A tyrosine sits in a loop between two helical stretches rich in glutamate, marking the site where an antibody Fv is modelled against a bacterial DUF5615 domain-containing protein. Every structure and binding outcome here is computed, and none has been measured.

Target: MFKHKILADENIDYLIIKRLKQAGFDVISIAEEYRSISDKEILEISLQFNAVLLTEDSDFGEWIFSHRKKAVSVIFLRYNKTDINSIIDTLISVLKKYEASLINKFIVITTKKIRIRDIP

Starting antibody: VH: QVQLQESGPGLVKPSETLSLTCTVSGFSLRGDPWHWVRQAPGKGLEWLGVILSAGRTDYNTPFTSRLTISVDTSKNQFSLKLSSVTAADTAVYYCARSYLLVEDHWGQGTLVTVSS VL: EIVLTQSPDFQSVTPKEKVTITCRASQSVDDKLHWYQQKPDQSPKLLIKHASELESGIPSRFSGSGSGTDFTLTINSLEAEDAATYYCQQSRYMPFTFGQGTKLEIK

Predicted complex (target, then binder):
Amino acid sequence: MFKHKILADENIDYLIIKRLKQAGFDVISIAEEYRSISDKEILEISLQFNAVLLTEDSDFGEWIFSHRKKAVSVIFLRYNKTDINSIIDTLISVLKKYEASLINKFIVITTKKIRIRDIP
Amino acid sequence: QVQLQESGPGLVKPSETLSLTCTVSGFSLRGDPWHWVRQAPGKGLEWLGVILSAGRTDYNTPFTSRLTISVDTSKNQFSLKLSSVTAADTAVYYCARSYLLVEDHWGQGTLVTVSS
Amino acid sequence: EIVLTQSPDFQSVTPKEKVTITCRASQSVDDKLHWYQQKPDQSPKLLIKHASELESGIPSRFSGSGSGTDFTLTINSLEAEDAATYYCQQSRYMPFTFGQGTKLEIK
């Protein structure tokens, strides 16, 4: 079982959060717990909780790489809304399969493939 | 103006449960983390735990089996219960808000003495 | 857990002098190190956040510096009201931890 916390930023669909919690993952929702916080603050919260940041916002990736935030763990979801059940199934499968290997990585998950990169 | 006020019994018997409430005024509980910190007489500050506005908690390791932090948004309050207390739990208890990852507002503190 | 060690534990200081207090973390906390002032029978008061950011309403004689493991609080011209105990605190990793405190007294 994936043992780390997952921090879902404010643009993650609630169905994803609900399904992750039902599957037994420890999820902190920015939308539920915080308000009016910046992308930088979301990143700092992820570090504070030692959590994997879950986001759909590709601008996070550019910021993380340009500022060389090696301690960060981030999963980007890229999917069409009509594929939400498929992306949820894929995400859960990735979390169960890779576990600790996802830590301190930059990960892109689509309905068809997974890309895992080190943060330089 | 955010104001925090601790309340509860100042004397608790050993083995019983210490129970405190922090009443927040001038600001809604939603959107910020809320903390409990204590200070034994003549000693330093000890972080106990945090509750997020939707109820998620994280506790300092020594307290994970005895500490419960809860929130009542209808009363704009959050609370602490510490079970099975001993004399070592005698302290001034503070509630605090954090904003931008820093505890920037603190209550006045309330002394709780654990004695027979 | 991150241990924060302050130095000195106690200092008796003449008014108008420069005072320096250090805080050393057992591992890097980046800039997530904050300084609090606590006067007798009062709650802690935030002075410096994120290593070097002065909190609103705090006199400019207070400043902070450092990153990673080594941090410094400076009072550039000590005033009588600055007699207090000072704590560093880290918020990079849970559980949050405080230094043991530095007590300043006025000679």
């Amino acid at each position: 079982m994936f043992k780390h916390k997952i921090l879902a930023d404010e643009n993650i669909d609630y169905l994803i959060i609900k399904r992750l919690k039902q599957a037994g993952f420890d999820v902190i929702s920015i939308a539920e717990e915080y308000r009016s916080i910046s992308d930088k603050e979301i990143l700092e919260i992820s570090l504070q909780f030692n959590a994997v940041l879950l986001t759909e916002d590709s601008d996070f990736g550019e910021w993380i790489f340009s500022h060389r935030k090696k301690a960060v763990s981030v999963i980007f979801l890229r999917y069409n809304k009509t594929d939400i059940n498929s992306i949820i199934d894929t995400l859960i499968s990735v979390l169960k399969k890779y576990e600790a290997s996802l830590i301190n990585k930059f990960i892109v998950i689509t309905t068809k493939k997974i890309r895992i990169r080190d943060i330089p | 103006q955010v104001q925090l006020q601790e309340s509860g019994p100042g004397l608790v018997k050993p083995s019983e449960t210490l129970s405190l409430t922090c009443t927040v005024s001038g600001f809604s509980l939603r959107g910020d983390p809320w903390h409990w910190v204590r200070q034994a007489p003549g000693k330093g500050l000890e972080w106990l735990g945090v509750i997020l506005s939707a109820g998620r908690t994280d506790y300092n390791t020594p307290f994970t089996s005895r500490l419960t932090i809860s929130v009542d948004t209808s009363k704009n309050q959050f609370s602490l219960k510490l079970s099975s207390v001993t004399a070592a739990d005698t302290a001034v208890y503070y509630c605090a808000r954090s904003y931008l990852l820093v505890e920037d507002h603190w209550g006045q503190g309330t002394l709780v003495t654990v004695s027979s | 857990e991150i241990v924060l060690t302050q130095s000195p534990d106690f200092q008796s200081v003449t008014p108008k002098e420069k005072v320096t207090i250090t805080c050393r973390a057992s591992q890097s906390v980046d800039d997530k190190l904050h300084w609090y002032q606590q006067k007798p029978d009062q709650s802690p008061k935030l002075l410096i956040k994120h290593a070097s950011e002065l909190e609103s309403g705090i006199p400019s004689r207070f400043s902070g510096s450092g990153s990673g493991t080594d941090f410094t609080l400076t009072i550039n011209s000590l005033e009588a009201e600055d007699a207090a105990t000072y704590y560093c605190q880290q918020s990079r990793y849970m559980p949050f931890t405080f230094g043991q405190g530095t007590k300043l007294e006025i000679k």

Antibody residues carry the prefix VH or VL and are numbered sequentially along each chain, while residues without a prefix belong to the target. At the start, CDR-H1 meets the loop holding Y34 and R35, and CDR-H2 reaches from E33 across to K5 and D26. CDR-H3 and the VL loops face the helix that carries E41, E44 and Q48.

## VH S28W/A54H

What is the verdict on VH S28W/A54H? It is predicted to be highly detrimental. VH S28 has no steady contact with the target, whereas VH A54 rests against E32 and E33 and hydrogen-bonds to E33 through its backbone. Histidine may crowd that spot, but the variant has no reliable pose, and neither mutation can be blamed alone.

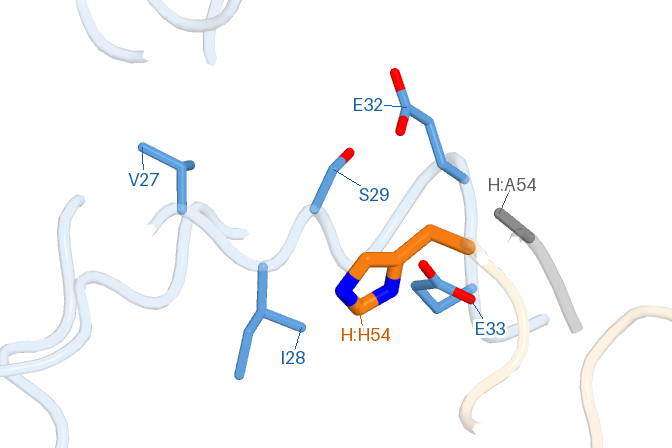
VH A54H is laid onto the earlier pose near E32 and E33, with the old side chain gray, the new one orange and target residues blue. These views use one predicted model apiece and draw its polar contacts as dashes; the text counts only contacts that most of the models share.

## VH L100I/VL K32N

What would you expect from VH L100I/VL K32N? Expect roughly unchanged binding. Isoleucine lies against E41 as leucine does, and VL N32 replaces a salt bridge to E44 with a hydrogen bond. Elsewhere, VL D31 comes near the like charge of E44, and VH D58 loses its salt bridge to K5. The starting design stays.

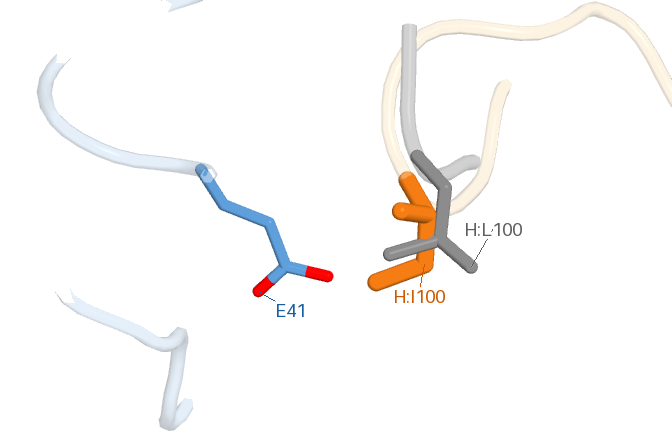
VH L100I is shown beside E41.

## VH S53H/D58Y

Does VH S53H/D58Y show enhanced affinity over the best design so far? No, predicted affinity is diminished. VH S53 normally hydrogen-bonds to E33, while VH D58 pairs with K5 and leans on F49. Bulky rings could disturb either arrangement, though the variant cannot be placed with enough certainty to say which.

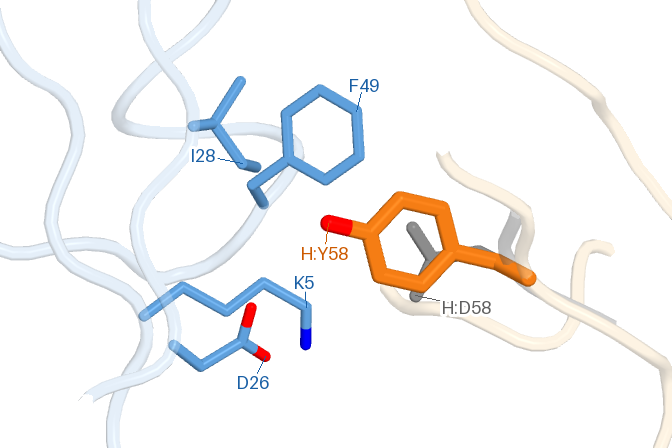
VH D58Y is shown with K5, D26, I28 and F49.

## VH D32Y

How would you characterise the outcome of VH D32Y? Modelled binding is essentially unchanged. Aspartate and tyrosine both only graze E33, and VH D58 slips off F49. The ring finds no real partner in this variant, which is set aside.

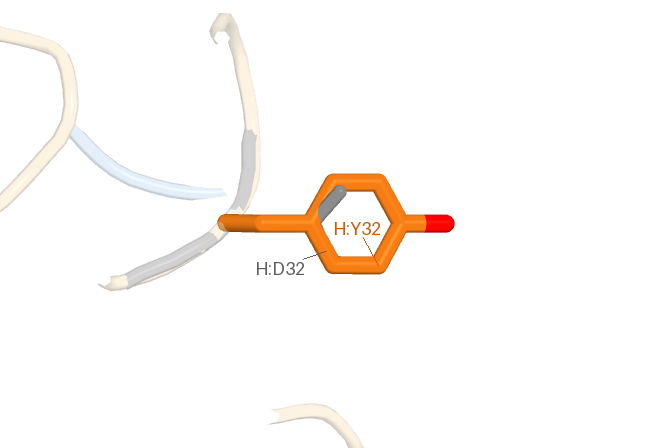
VH D32Y is shown with no target residue close enough to draw.

## VH G31W/L100K

Is binding tighter or looser after VH G31W/L100K? It is predicted to be much looser. VH G31 skims E33, Y34 and R35, and VH L100 rests on E41. Lysine might seem a natural partner for that glutamate, but no dependable pose emerges, and its effect cannot be separated from the tryptophan's.

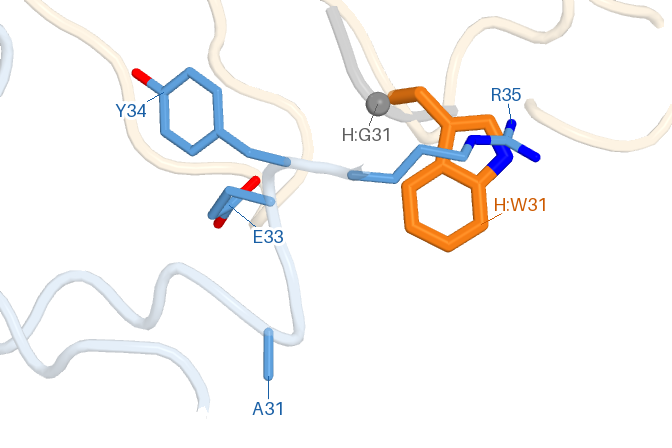
VH G31W is laid onto the earlier pose beside E33, Y34 and R35.

## VH L101S

What is the verdict on VH L101S? The prediction is that it is detrimental. The leucine lies against E44, and with serine the complex is no longer placed confidently. In this version of CDR-H3, the short side chain probably gives up packing without gaining enough in return.

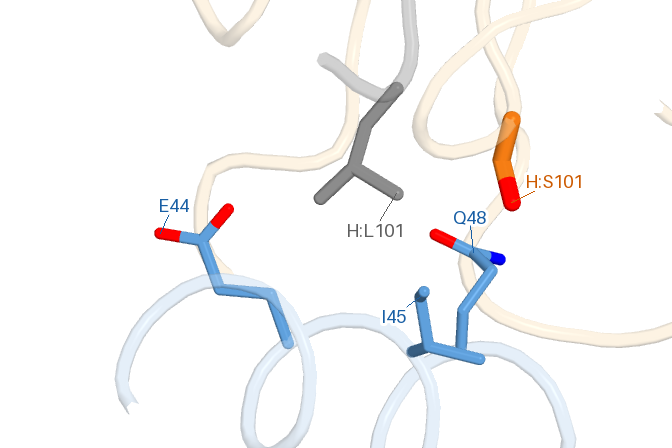
VH L101S is shown with E44, I45 and Q48.

## VH G31F

What would you expect if VH G31F were applied? Expect much weaker binding, most likely. Glycine only brushes E33, Y34 and R35, yet replacing it is enough to leave the pose uncertain. The position may need glycine's small size or its backbone freedom, which would also fit the tryptophan result.

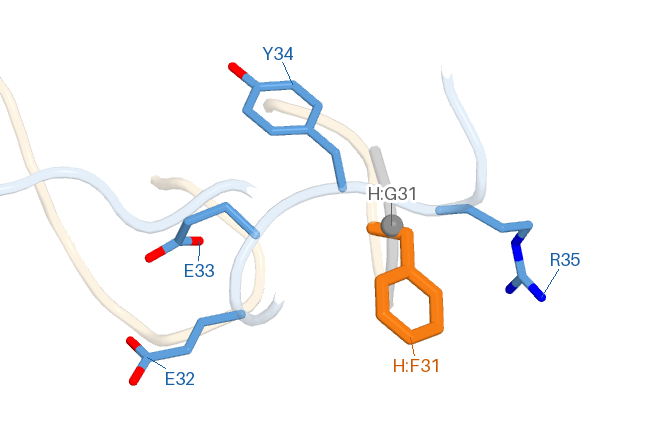
VH G31F is shown with E32, E33, Y34 and R35.

## VH G31D/L101N

Does VH G31D/L101N enhance affinity? No, computed affinity is greatly diminished, and no trustworthy pose remains. The variant removes both the glycine beside E33 and the leucine on E44. Each position has already proved sensitive alone, so either or both could be responsible.

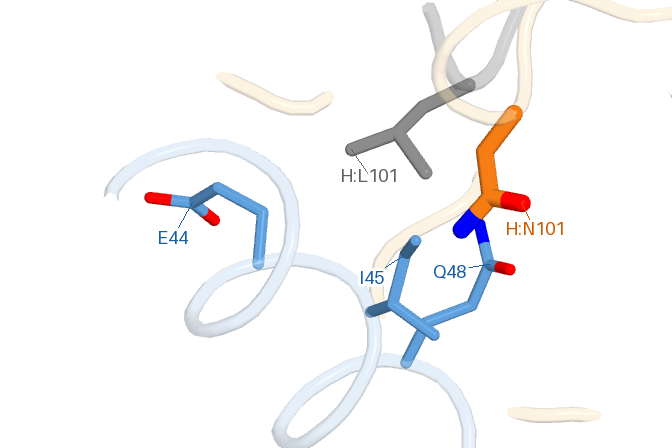
VH L101N is laid onto the earlier pose near E44, I45 and Q48.

## VH L52M/S53R

How does binding fare with VH L52M/S53R? It is predicted to stay about the same. Methionine keeps leucine's contacts with E33, Y34 and F49. Arginine retains the backbone hydrogen bond to E33, bonds to the backbone of E32 and lies along E33 and R35, although R35 shares its positive charge.

Farther away, VH Y99 gains a hydrogen bond to E41 and VH L100 reaches I45 and Q48, while VH D58 lets go of K5 and F49 and VH L101 leaves E44. Gains and losses seem to cancel, and the starting design remains the best so far.

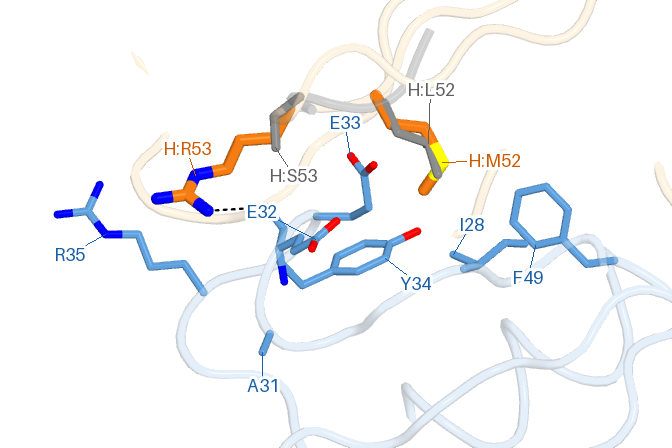
VH L52M/S53R is shown with E32, E33, Y34, R35 and F49.

## VL Y93I

Tighter or looser after VL Y93I? Much tighter, by prediction. This CDR-L3 tyrosine hardly reaches Q48, whereas isoleucine settles against N50, in the loop just past the helix. Its neighbour VL M94 stops packing against Q48. A compact branched side chain may fit this edge better, though such modest contact changes do not fully explain so large a gain. The mutation is carried forward.

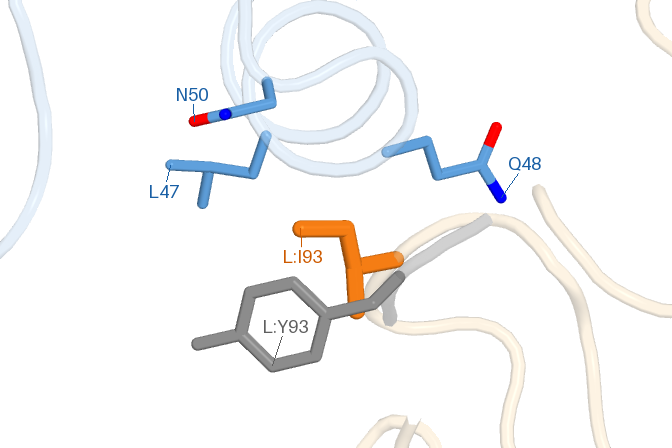
VL Y93I is shown with L47, Q48 and N50.

## VH F27G/G55H

What is the verdict on adding VH F27G/G55H? It is computed to be severely detrimental. In the best design so far, VH F27 lies against R35 and VH G55 lightly touches E33. Removing the ring may loosen CDR-H1, and replacing glycine may strain CDR-H2, but without a reliable pose these remain guesses.

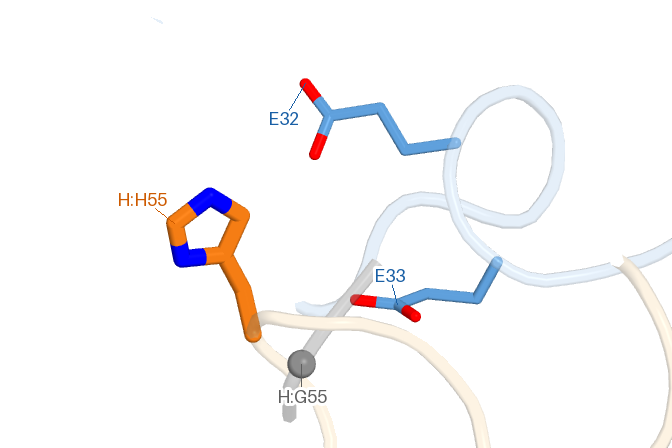
VH G55H is laid onto the earlier pose beside E32 and E33.

## VH D32Y/R56S

What would you expect from VH D32Y/R56S? Expect stronger binding, probably. VH D32 forms a salt bridge with R35 in the best design so far. Tyrosine instead packs against that arginine and makes a backbone-to-backbone hydrogen bond with E33. VH R56 pairs with D26 and touches I28, but also presses against the positive K5. Serine holds D26 by a hydrogen bond without that repulsion.

Around them, the VH T57 backbone bonds to K5, VH L52 trades Y34 for I28, VH S53 switches a bond from the backbone of E33 to its side chain, and VH F27 leaves R35. The earlier neutral result for VH D32Y points toward the serine as the cause, but that test had a different background. Both mutations are kept.

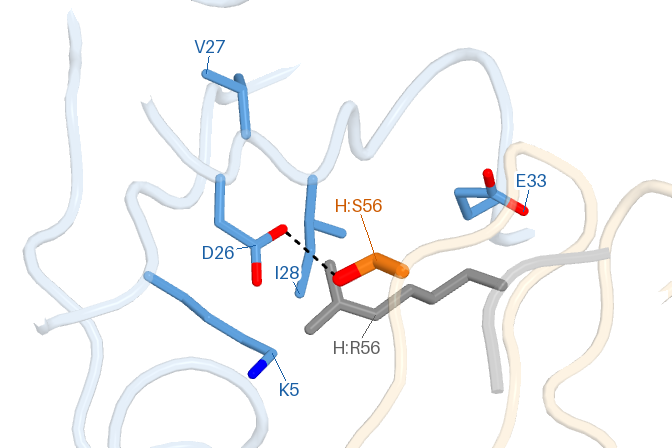
VH R56S is shown with K5, D26, I28 and E33.

## VH P33F/A54D

Does VH P33F/A54D show enhanced affinity over the best design so far? No, modelled affinity is diminished. Phenylalanine extends proline's contact with Y34 to I45 and F49, and some new contacts form nearby. However, VH D54 only grazes K21, I28 and S29, and the backbone bonds from VH positions 53 and 54 to E33 disappear, as does the packing of VH L52 on I28 and E33. An acid beside E32 and E33 may push CDR-H2 away, although the phenylalanine could also shift it.

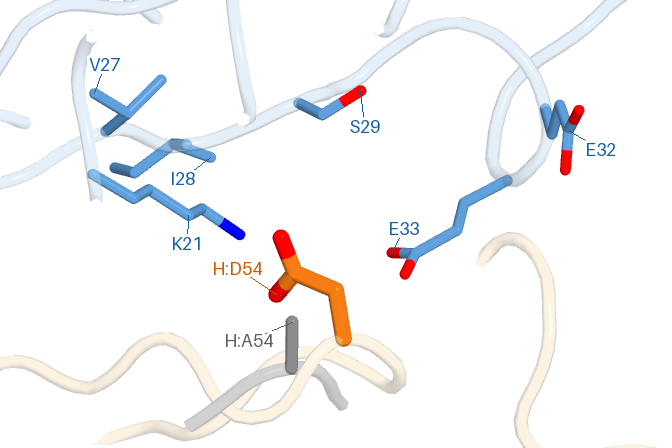
VH A54D is shown with K21, I28, S29, E32 and E33.

## VH S53I

How would you characterise the outcome of VH S53I? Predicted binding is badly impaired. Serine holds E33 through both its backbone and its hydroxyl, whereas isoleucine lies against A31 and R35 in a different pose. Since arginine is tolerated here alongside VH L52M, size alone is an unlikely cause. A branched side chain that cannot hydrogen-bond may be the problem.

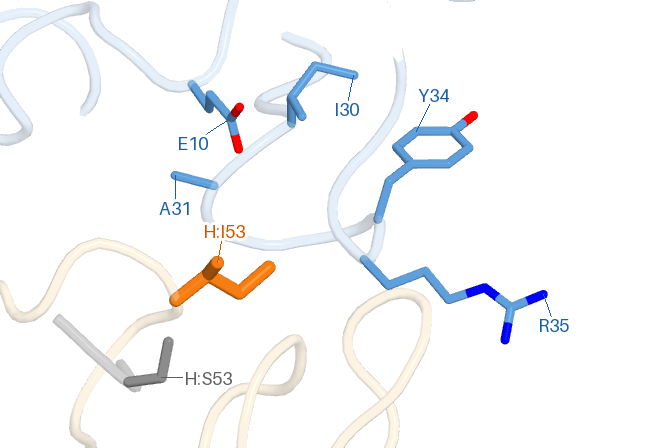
VH S53I is shown near A31, Y34 and R35, with the old binder laid onto the new pose.

## VH L100I/L101S

Is binding tighter or looser after VH L100I/L101S? It is predicted to be tighter. VH L100 by now scarcely meets E41, but isoleucine nestles among I37, E41, E44 and I45, and its backbone bonds to Q48. VH S101 exchanges leucine's packing on E44 and I45 for hydrogen bonds to E44 and Q48.

VL H50 also bonds to E44, VL R92 meets L47, and the like-charge approach of VL D31 to E44 is gone. The costs are the VL K32 salt bridge to E44 and the VH D58 contact with F49. VH L101S alone is harmful in the starting design, so the isoleucine may supply the packing that serine gives up, though the intervening mutations could matter too. Both are kept.

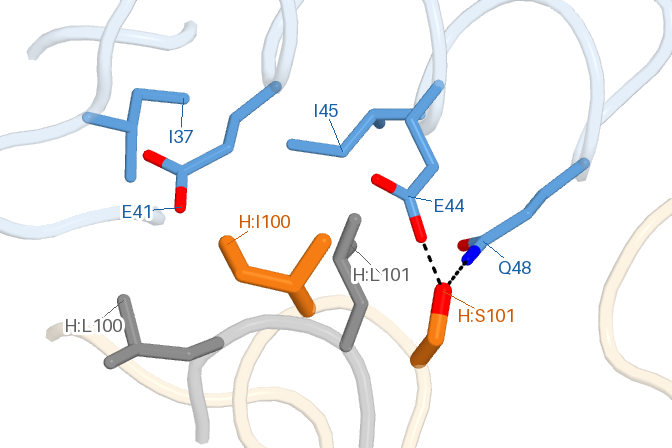
VH L100I/L101S is shown with I37, E41, E44, I45 and Q48.

## The resulting design

The best design overall combines VH D32Y/R56S/L100I/L101S with VL Y93I and is predicted to bind far better than the start, with a confidently modelled interface.

Final antibody: VH: QVQLQESGPGLVKPSETLSLTCTVSGFSLRGYPWHWVRQAPGKGLEWLGVILSAGSTDYNTPFTSRLTISVDTSKNQFSLKLSSVTAADTAVYYCARSYISVEDHWGQGTLVTVSS VL: EIVLTQSPDFQSVTPKEKVTITCRASQSVDDKLHWYQQKPDQSPKLLIKHASELESGIPSRFSGSGSGTDFTLTINSLEAEDAATYYCQQSRIMPFTFGQGTKLEIK

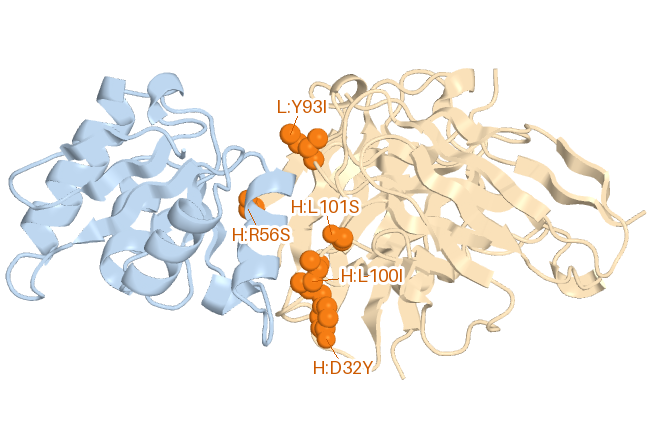
The whole final complex shows the target in pale blue and the binder in pale orange, with side chains that differ from the start as orange spheres.

So what does this target want from a binder? The predictions favor hydrogen bonds around E33, from the backbones of VH Y32, VH S53 and VH A54 and from the serine's hydroxyl, with leucine or methionine packing at VH 52. Beside K5 and D26, they favor a small, neutral, polar residue at VH 56. Along the helix bearing E44 and Q48, they favor a branched hydrophobic residue at VH 100 together with a small hydrogen-bonding one at VH 101. CDR-L3 covers L47 through F49 and does better with isoleucine than tyrosine at VL 93, even though the N50 contact does not persist in the final model.

The predictions argue against replacing VH G31, putting isoleucine at VH 53, or shrinking VH L101 on its own. Less certainly, because these mutations come in pairs, they also favor keeping VH F27, VH P33 and VH G55 and avoiding bulk or negative charge at VH 54.